# Tuning a minibinder against PilZ

A tryptophan sits on a strand of the Pseudomonas pilus assembly protein PilZ, with a leucine next door and charged side chains nearby. An 85-residue minibinder starts out with its second and third helices laid across this patch. Every structure and every effect on binding described here is computed by a predictive model, not measured.

Target sequence: MEDRRQHPRYQSTSRLEVHDQQSESYLGRIADLSSEGFMLCSMAPQSADTLVECKLVGEDMDEVRFTADCLWSREGAIGQPSWAGYHIIDIDALNMQKLQTILEHLQGEG

Starting binder sequence: MNLDKYVTEEEAEEMAQVFDRVAGEVKSRAGAELGRSLARRIRSRKFKASPVFFIFDQYARFLRYVGEEEGAEKMLEAARAFKAR

Predicted complex (target, then binder):
């Protein structure tokens, strides 16, 4: 079921997740995505001021690889999610094309 | 404002005050808490201007997500004003 609000936002209708490329660790779920960066929502704390080689994954989609800088994080209270904002700082042309395709899909639903 | 230069301490304080003001006006608890947290971050870390404006944009997007459209608009307007300096 599509969730269409009065003021559509860049929110995934397919679960989009980000993992660390090197460790394979789950970093969080996309709460907002743009060509310049994204916000993650996770039950685990996230560290600001770190560069992360990221893998964006979703169902029926090729993974998108890039490097991002975690500019800020907000740890949730017990039982509440943590949030973090990431700025994409390095992404090659192939992966940017994949990212733009995902963004067009999300905007078309939104 | 030059997006590749570091924001001065005075500029960072002025920018952080916008976050604090909007955080004090919004009704969403999550929106207010994030805004205050971002204000502290802008005061405490040296940023180039481009990442700070990205933070303005992300906070505006979060505010829309929690139903605080007026707050989001204020953040975007403030970012434009700083960029024009």
């Amino acid at each position: 079921m599509e969730d269409r609000r009065q003021h559509p936002r860049y929110q995934s209708t397919s679960r989009l997740e980000v993992h660390d490329q090197q460790s394979e660790s789950y970093l969080g779920r996309i709460a907002d995505l743009s060509s310049e960066g994204f916000m993650l929502c996770s039950m685990a704390p996230q560290s600001a001021d770190t560069l992360v080689e990221c893998k964006l994954v979703g169902e029926d989609m090729d993974e998108v690889r890039f490097t991002a800088d975690c500019l800020w994080s907000r740890e949730g209270a017990i039982g509440q999610p943590s949030w973090a904002g990431y700025h994409i700082i390095d992404i090659d042309a192939l992966n940017m094309q994949k990212l733009q395709t995902i963004l067009e899909h999300l905007q078309g639903e939104g | 404002m030059n997006l590749d230069k570091y924001v001065t301490e005075e500029e960072a304080e002025e920018m952080a005050q916008v976050f604090d003001r909007v955080a004090g006006e919004v009704k969403s608890r999550a929106g207010a808490e994030l805004g205050r947290s971002l204000a502290r971050r802008i005061r405490s870390r040296k940023f180039k201007a481009s990442p700070v404006f990205f933070i303005f944009d992300q906070y505006a997007r979060f505010l829309r997500y929690v139903g605080e459209e007026e707050g989001a608009e204020k953040m975007l307007e403030a970012a434009r004003a700083f960029k024009a300096r």

Each variant is made from the best design so far, initially the starting binder, and compared with it. Mutations are always in the binder.

Variant 1. Carrying Leu38Tyr + Arg64Tyr, the binder is predicted to be severely impaired in binding. Leu38, in helix 2, rests against the target's tryptophan, Trp72, while Arg64, in helix 3, has no lasting contact. The variant cannot be placed reliably on the target. Crowding at Trp72 is plausible, but either mutation could be responsible, and neither is kept.

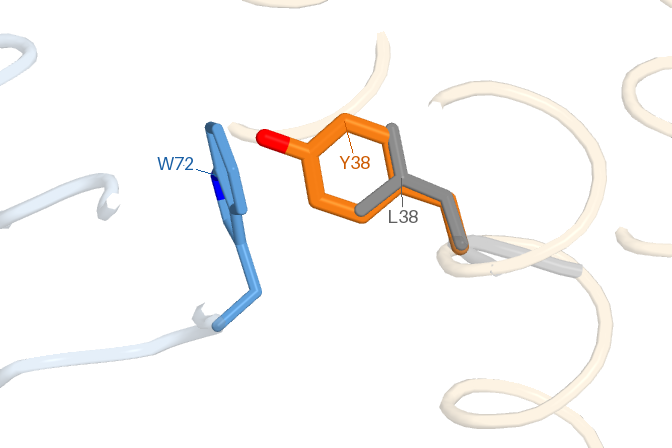
Leu38Tyr beside target Trp72, overlaid on the earlier design's pose, with the old side chain gray, the new one orange and the target residue blue. Dashes in these pictures mark polar contacts in a single prediction; the text goes by what most predictions agree on, which may be fewer bonds.

Variant 2. If we introduce Phe62Val, we see roughly steady predicted binding. In helix 3, the phenylalanine lies against target Trp83, whereas the smaller valine meets target Met39. One hydrophobic contact may make up for the other. Phe62 stays.

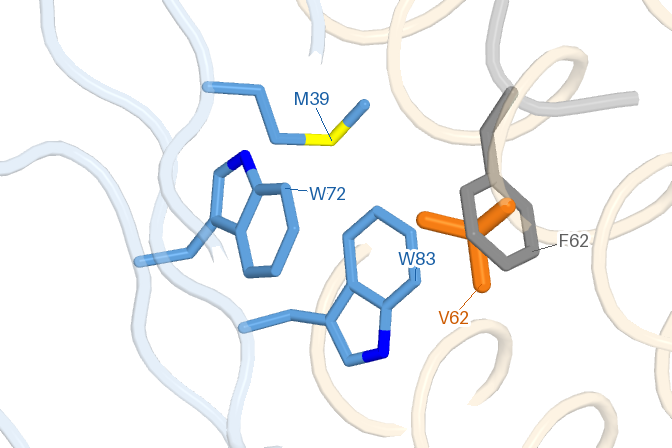
Phe62Val with target Met39, Trp72 and Trp83.

Variant 3. After Leu38His + Pro51Ile, the binder is expected to bind much as before. Histidine takes over leucine's contact with target Trp72. In helix 3, Pro51 only grazes target Leu71, and isoleucine just brushes Leu71 and His87. The salt bridge from binder Arg41 to target Asp49 disappears with no evident net cost. Neither mutation is adopted.

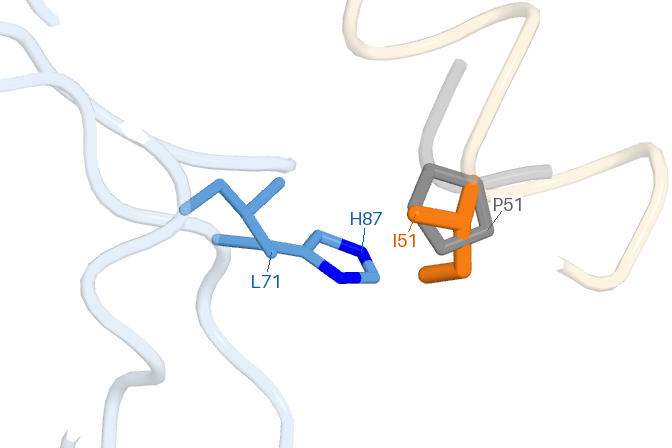
Pro51Ile with target Leu71 and His87.

Variant 4. In the Arg41His variant, predicted recognition of the target is essentially intact. Histidine at this helix 2 position keeps the hydrogen bond to the backbone of target Leu71, but gives up arginine's salt bridge with Asp49 and its contact with Trp72. That salt bridge again looks dispensable. With nothing gained overall, Arg41 remains.

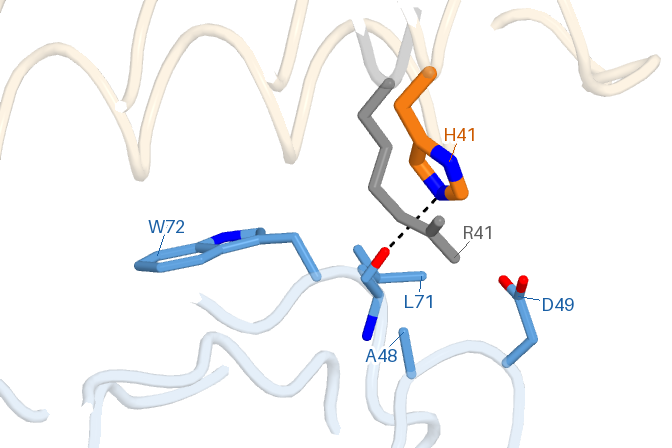
Arg41His with target Ala48, Asp49, Leu71 and Trp72.

Variant 5. One would expect the Arg45Tyr variant to bind more weakly than the best design so far. From the loop between the helices, Arg45 forms salt bridges with target Asp49 and Asp69. Neutral tyrosine cannot replace that attraction, a likely reason for the decline, though the variant's position on the target is uncertain. Arg45 is retained.

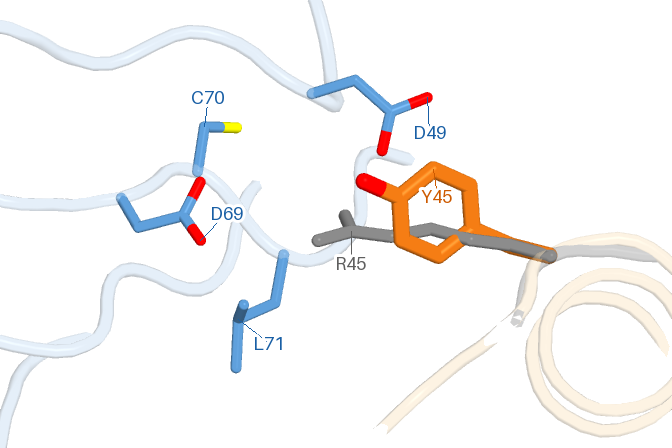
Arg45Tyr overlaid on the earlier design's pose, with target Asp49, Asp69, Cys70 and Leu71.

Variant 6. Carrying Phe54Ile, the binder forms a far stronger predicted interaction with the target. The helix 3 phenylalanine touches target Glu36, Gly37, Leu71, Tyr86 and His87, and isoleucine keeps only Glu36, Leu71 and His87. A turn along the helix, however, binder Gln58 now meets target Gly85 and hydrogen bonds to the backbone of Tyr86. The smaller side chain may let the helix settle better against the strands, outweighing a lost salt bridge between binder Glu33 and target Arg74. This becomes the best design so far.

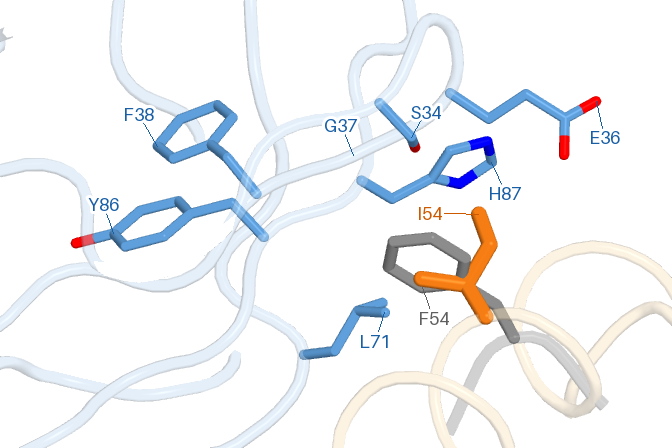
Phe54Ile among target Glu36, Gly37, Leu71, Tyr86 and His87.

Variant 7. With Pro51Glu, the binder is about unchanged in modelled binding. Pro51 by now sits against target Leu71 and His87. Glutamate keeps the Leu71 contact but brings its negative charge near target Asp69. Elsewhere, binder Glu33 regains its salt bridge, while Gln58 and Phe62 lose some packing. These effects may cancel, and proline stays.

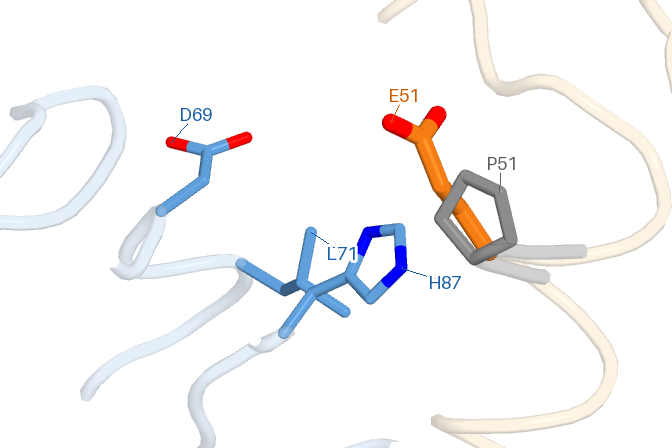
Pro51Glu with target Asp69, Leu71 and His87.

Variant 8. If we introduce Ile55Phe, the prediction is looser binding. Ile55, in helix 3, leans on target Leu71, and phenylalanine reaches Trp72 as well. The contacts alone do not explain the loss, although the ring may be too bulky here. Ile55 is kept.

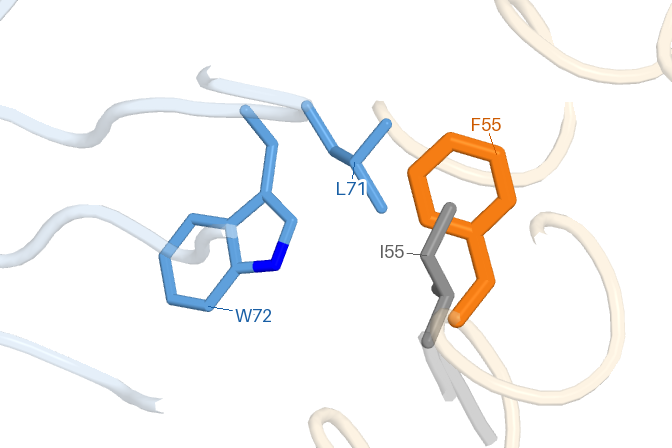
Ile55Phe with target Leu71 and Trp72.

Variant 9. After Pro51Gln + Phe62Ala, the binder is predicted to bind more loosely. Gln51 still touches target Leu71 and trades the His87 contact for a hydrogen bond to Asp69. Ala62 makes no consistent contact, where phenylalanine lay against target Arg74 and Trp83. Since position 51 tolerates other changes, lost packing at 62 is the likelier cause, though the pair cannot prove it. Both are dropped.

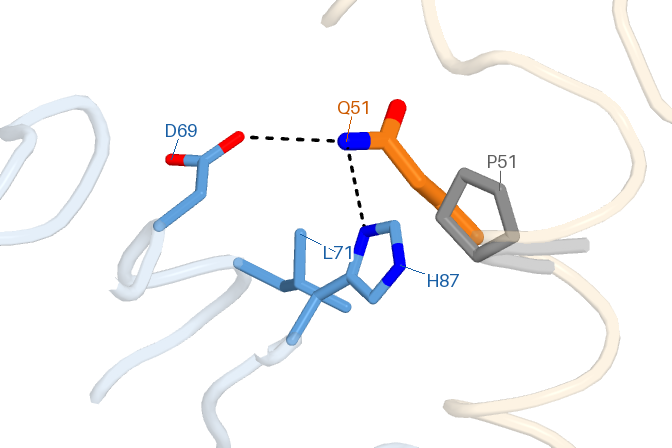
Pro51Gln with target Asp69, Leu71 and His87.

Variant 10. In the Leu34Tyr + Asp57Leu variant, computed recognition of the target is far poorer. Leu34, in helix 2, nestles against target Trp72 and Arg74, while Asp57, in helix 3, lies near the like charge of target Asp32. Removing that repulsion sounds helpful, yet no dependable binding arrangement emerges. Tyrosine may fit badly at 34, but the two effects cannot be separated. Neither mutation goes forward.

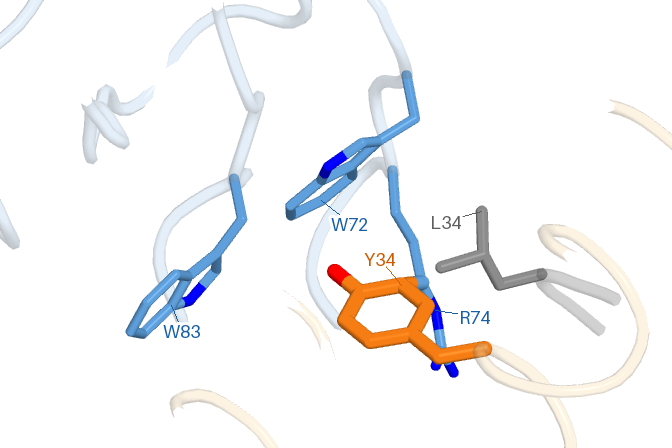
Leu34Tyr with target Trp72, Arg74 and Trp83.

Variant 11. One would expect the Gln58Asp variant to hold the target more weakly. Gln58 hydrogen bonds to target Trp72 and to the backbone of Phe38 and Tyr86. Aspartate keeps the Trp72 bond, loses the backbone bonds and puts a negative charge near target Asp32. Its charge, shorter reach and lack of an amide donor probably all count against it. Gln58 stays.

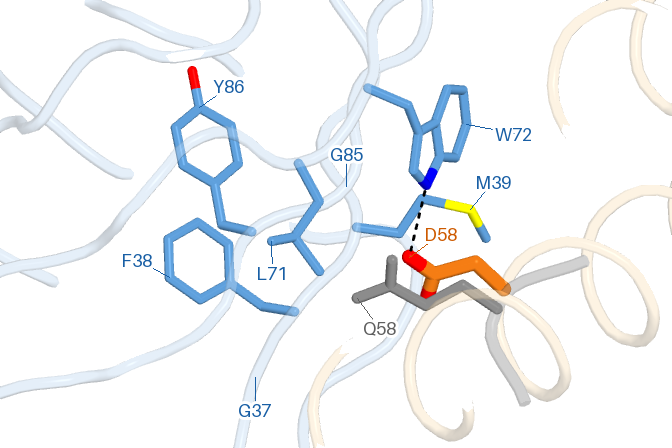
Gln58Asp among target Phe38, Met39, Trp72, Gly85 and Tyr86.

Variant 12. Carrying Leu34Met + Arg61Ala, the binder forms an interaction predicted to be stronger than that of the best design so far. Flexible methionine keeps leucine's contacts with target Trp72 and Arg74 and extends to Trp83. In helix 3, Ala61 still touches target Asp32, but lacks arginine's salt bridge to it and contact with Met39. Among other shifts, binder Ile55 reaches target Trp72, and binder Glu33 pairs with Arg74 again. Better hydrophobic packing may explain the gain, but neither mutation can be credited alone. Both are carried forward.

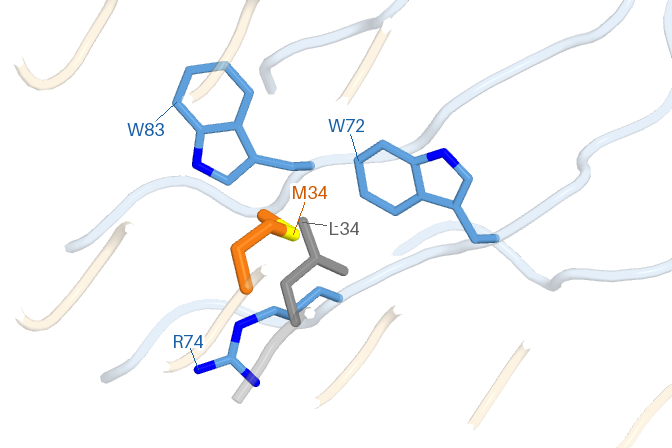
Leu34Met with target Trp72, Arg74 and Trp83.

Variant 13. With Arg41Tyr + Gln58Met, the binder is impaired in modelled binding. Tyr41 exchanges arginine's links to target Asp49 and Leu71 for contact with Ala48 and Trp72 and a hydrogen bond to the Ser73 backbone. Met58 fills roughly glutamine's place, against target Phe38, Trp72, Gly85 and Tyr86, but makes none of its hydrogen bonds. As with aspartate, missing backbone bonds are a plausible cause. The pair is set aside.

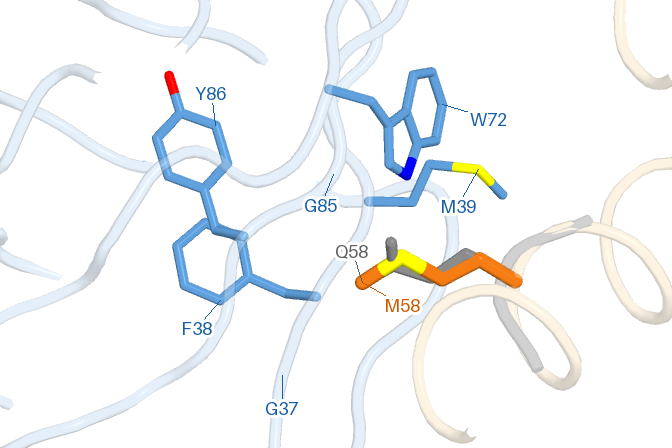
Gln58Met among target Phe38, Met39, Trp72, Gly85 and Tyr86.

Variant 14. If we introduce Ile55Asn + Gln58Ser, we see much looser predicted binding, and the modelled complex is too uncertain to read. Polar asparagine probably suits target Leu71 and Trp72 less well than isoleucine, and serine is probably too short for glutamine's hydrogen bond network. Either or both could matter, and neither is kept.

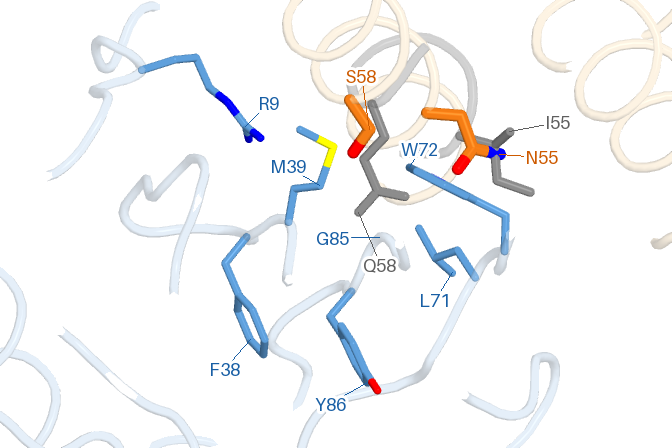
Ile55Asn + Gln58Ser with target Phe38, Met39, Leu71, Trp72, Gly85 and Tyr86.

Variant 15. After Leu38Tyr + Phe62Leu, the binder is expected to bind far more loosely. Tyr38 still touches target Trp72, and Leu62 keeps Met39 and Trp83 while adding Trp72. However, binder Met34 loses target Trp83, and binder Ile55 loses Trp72. Both variants containing Tyr38 fare very poorly, while the smaller histidine is tolerated, so tyrosine's bulk may disturb neighboring packing, although it is never tested alone. The pair is dropped.

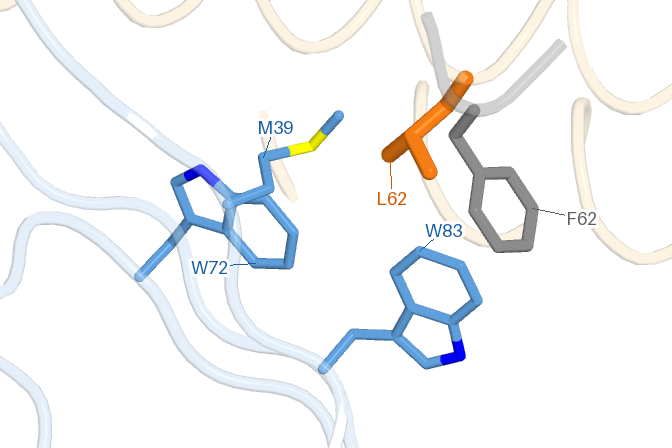
Phe62Leu with target Met39, Trp72 and Trp83.

Variant 16. In the Arg41Trp variant, predicted recognition is about the same. Tryptophan gives up the links to target Asp49 and Leu71, lies against Ala48 and Trp72, and hydrogen bonds to the Ser73 backbone. Binder Arg45 picks up backbone bonds to target Cys70 and Leu71, perhaps compensating. The same contacts appear with Tyr41, which points to Gln58Met as the liability in variant 13. Arg41 stays.

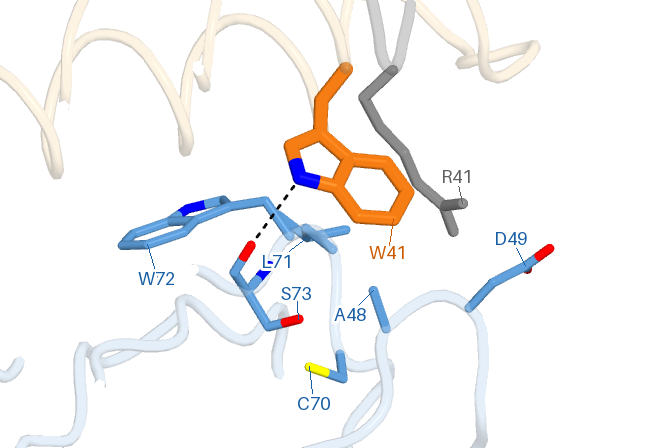
Arg41Trp with target Ala48, Asp49, Cys70, Leu71, Trp72 and Ser73.

The best design overall is variant 12, which carries Leu34Met + Phe54Ile + Arg61Ala. Its interface is modelled with confidence, and it is predicted to bind far better than the starting binder.

Final binder sequence: MNLDKYVTEEEAEEMAQVFDRVAGEVKSRAGAEMGRSLARRIRSRKFKASPVFIIFDQYAAFLRYVGEEEGAEKMLEAARAFKAR

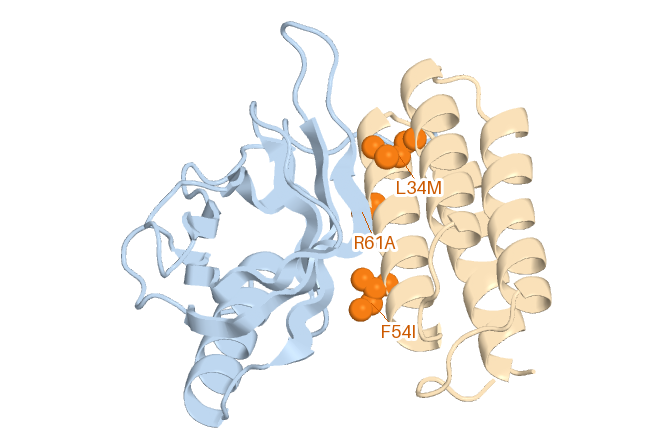
The final complex, with the target pale blue, the binder pale orange and the side chains that differ from the start as orange spheres.

What does PilZ want from a binder? The predictions favor moderately sized hydrophobic side chains over the target's Leu71, Trp72 and Trp83. The binder supplies Met34, Leu38, Ile54 and Ile55, with Phe62 and Tyr65 also covering Trp83. They also favor glutamine at binder position 58, bonding to the target's backbone and Trp72, and arginine at 45, facing target Asp49. Binder positions 41 and 51 are forgiving, and alanine serves at 61, at least alongside Met34.

The predictions argue against phenylalanine at binder position 54 or 55, aspartate at 58 and tyrosine at 45. Less firmly, because the evidence comes from paired mutations, they discourage tyrosine at 34 or 38, asparagine at 55, methionine or serine at 58, and alanine at 62.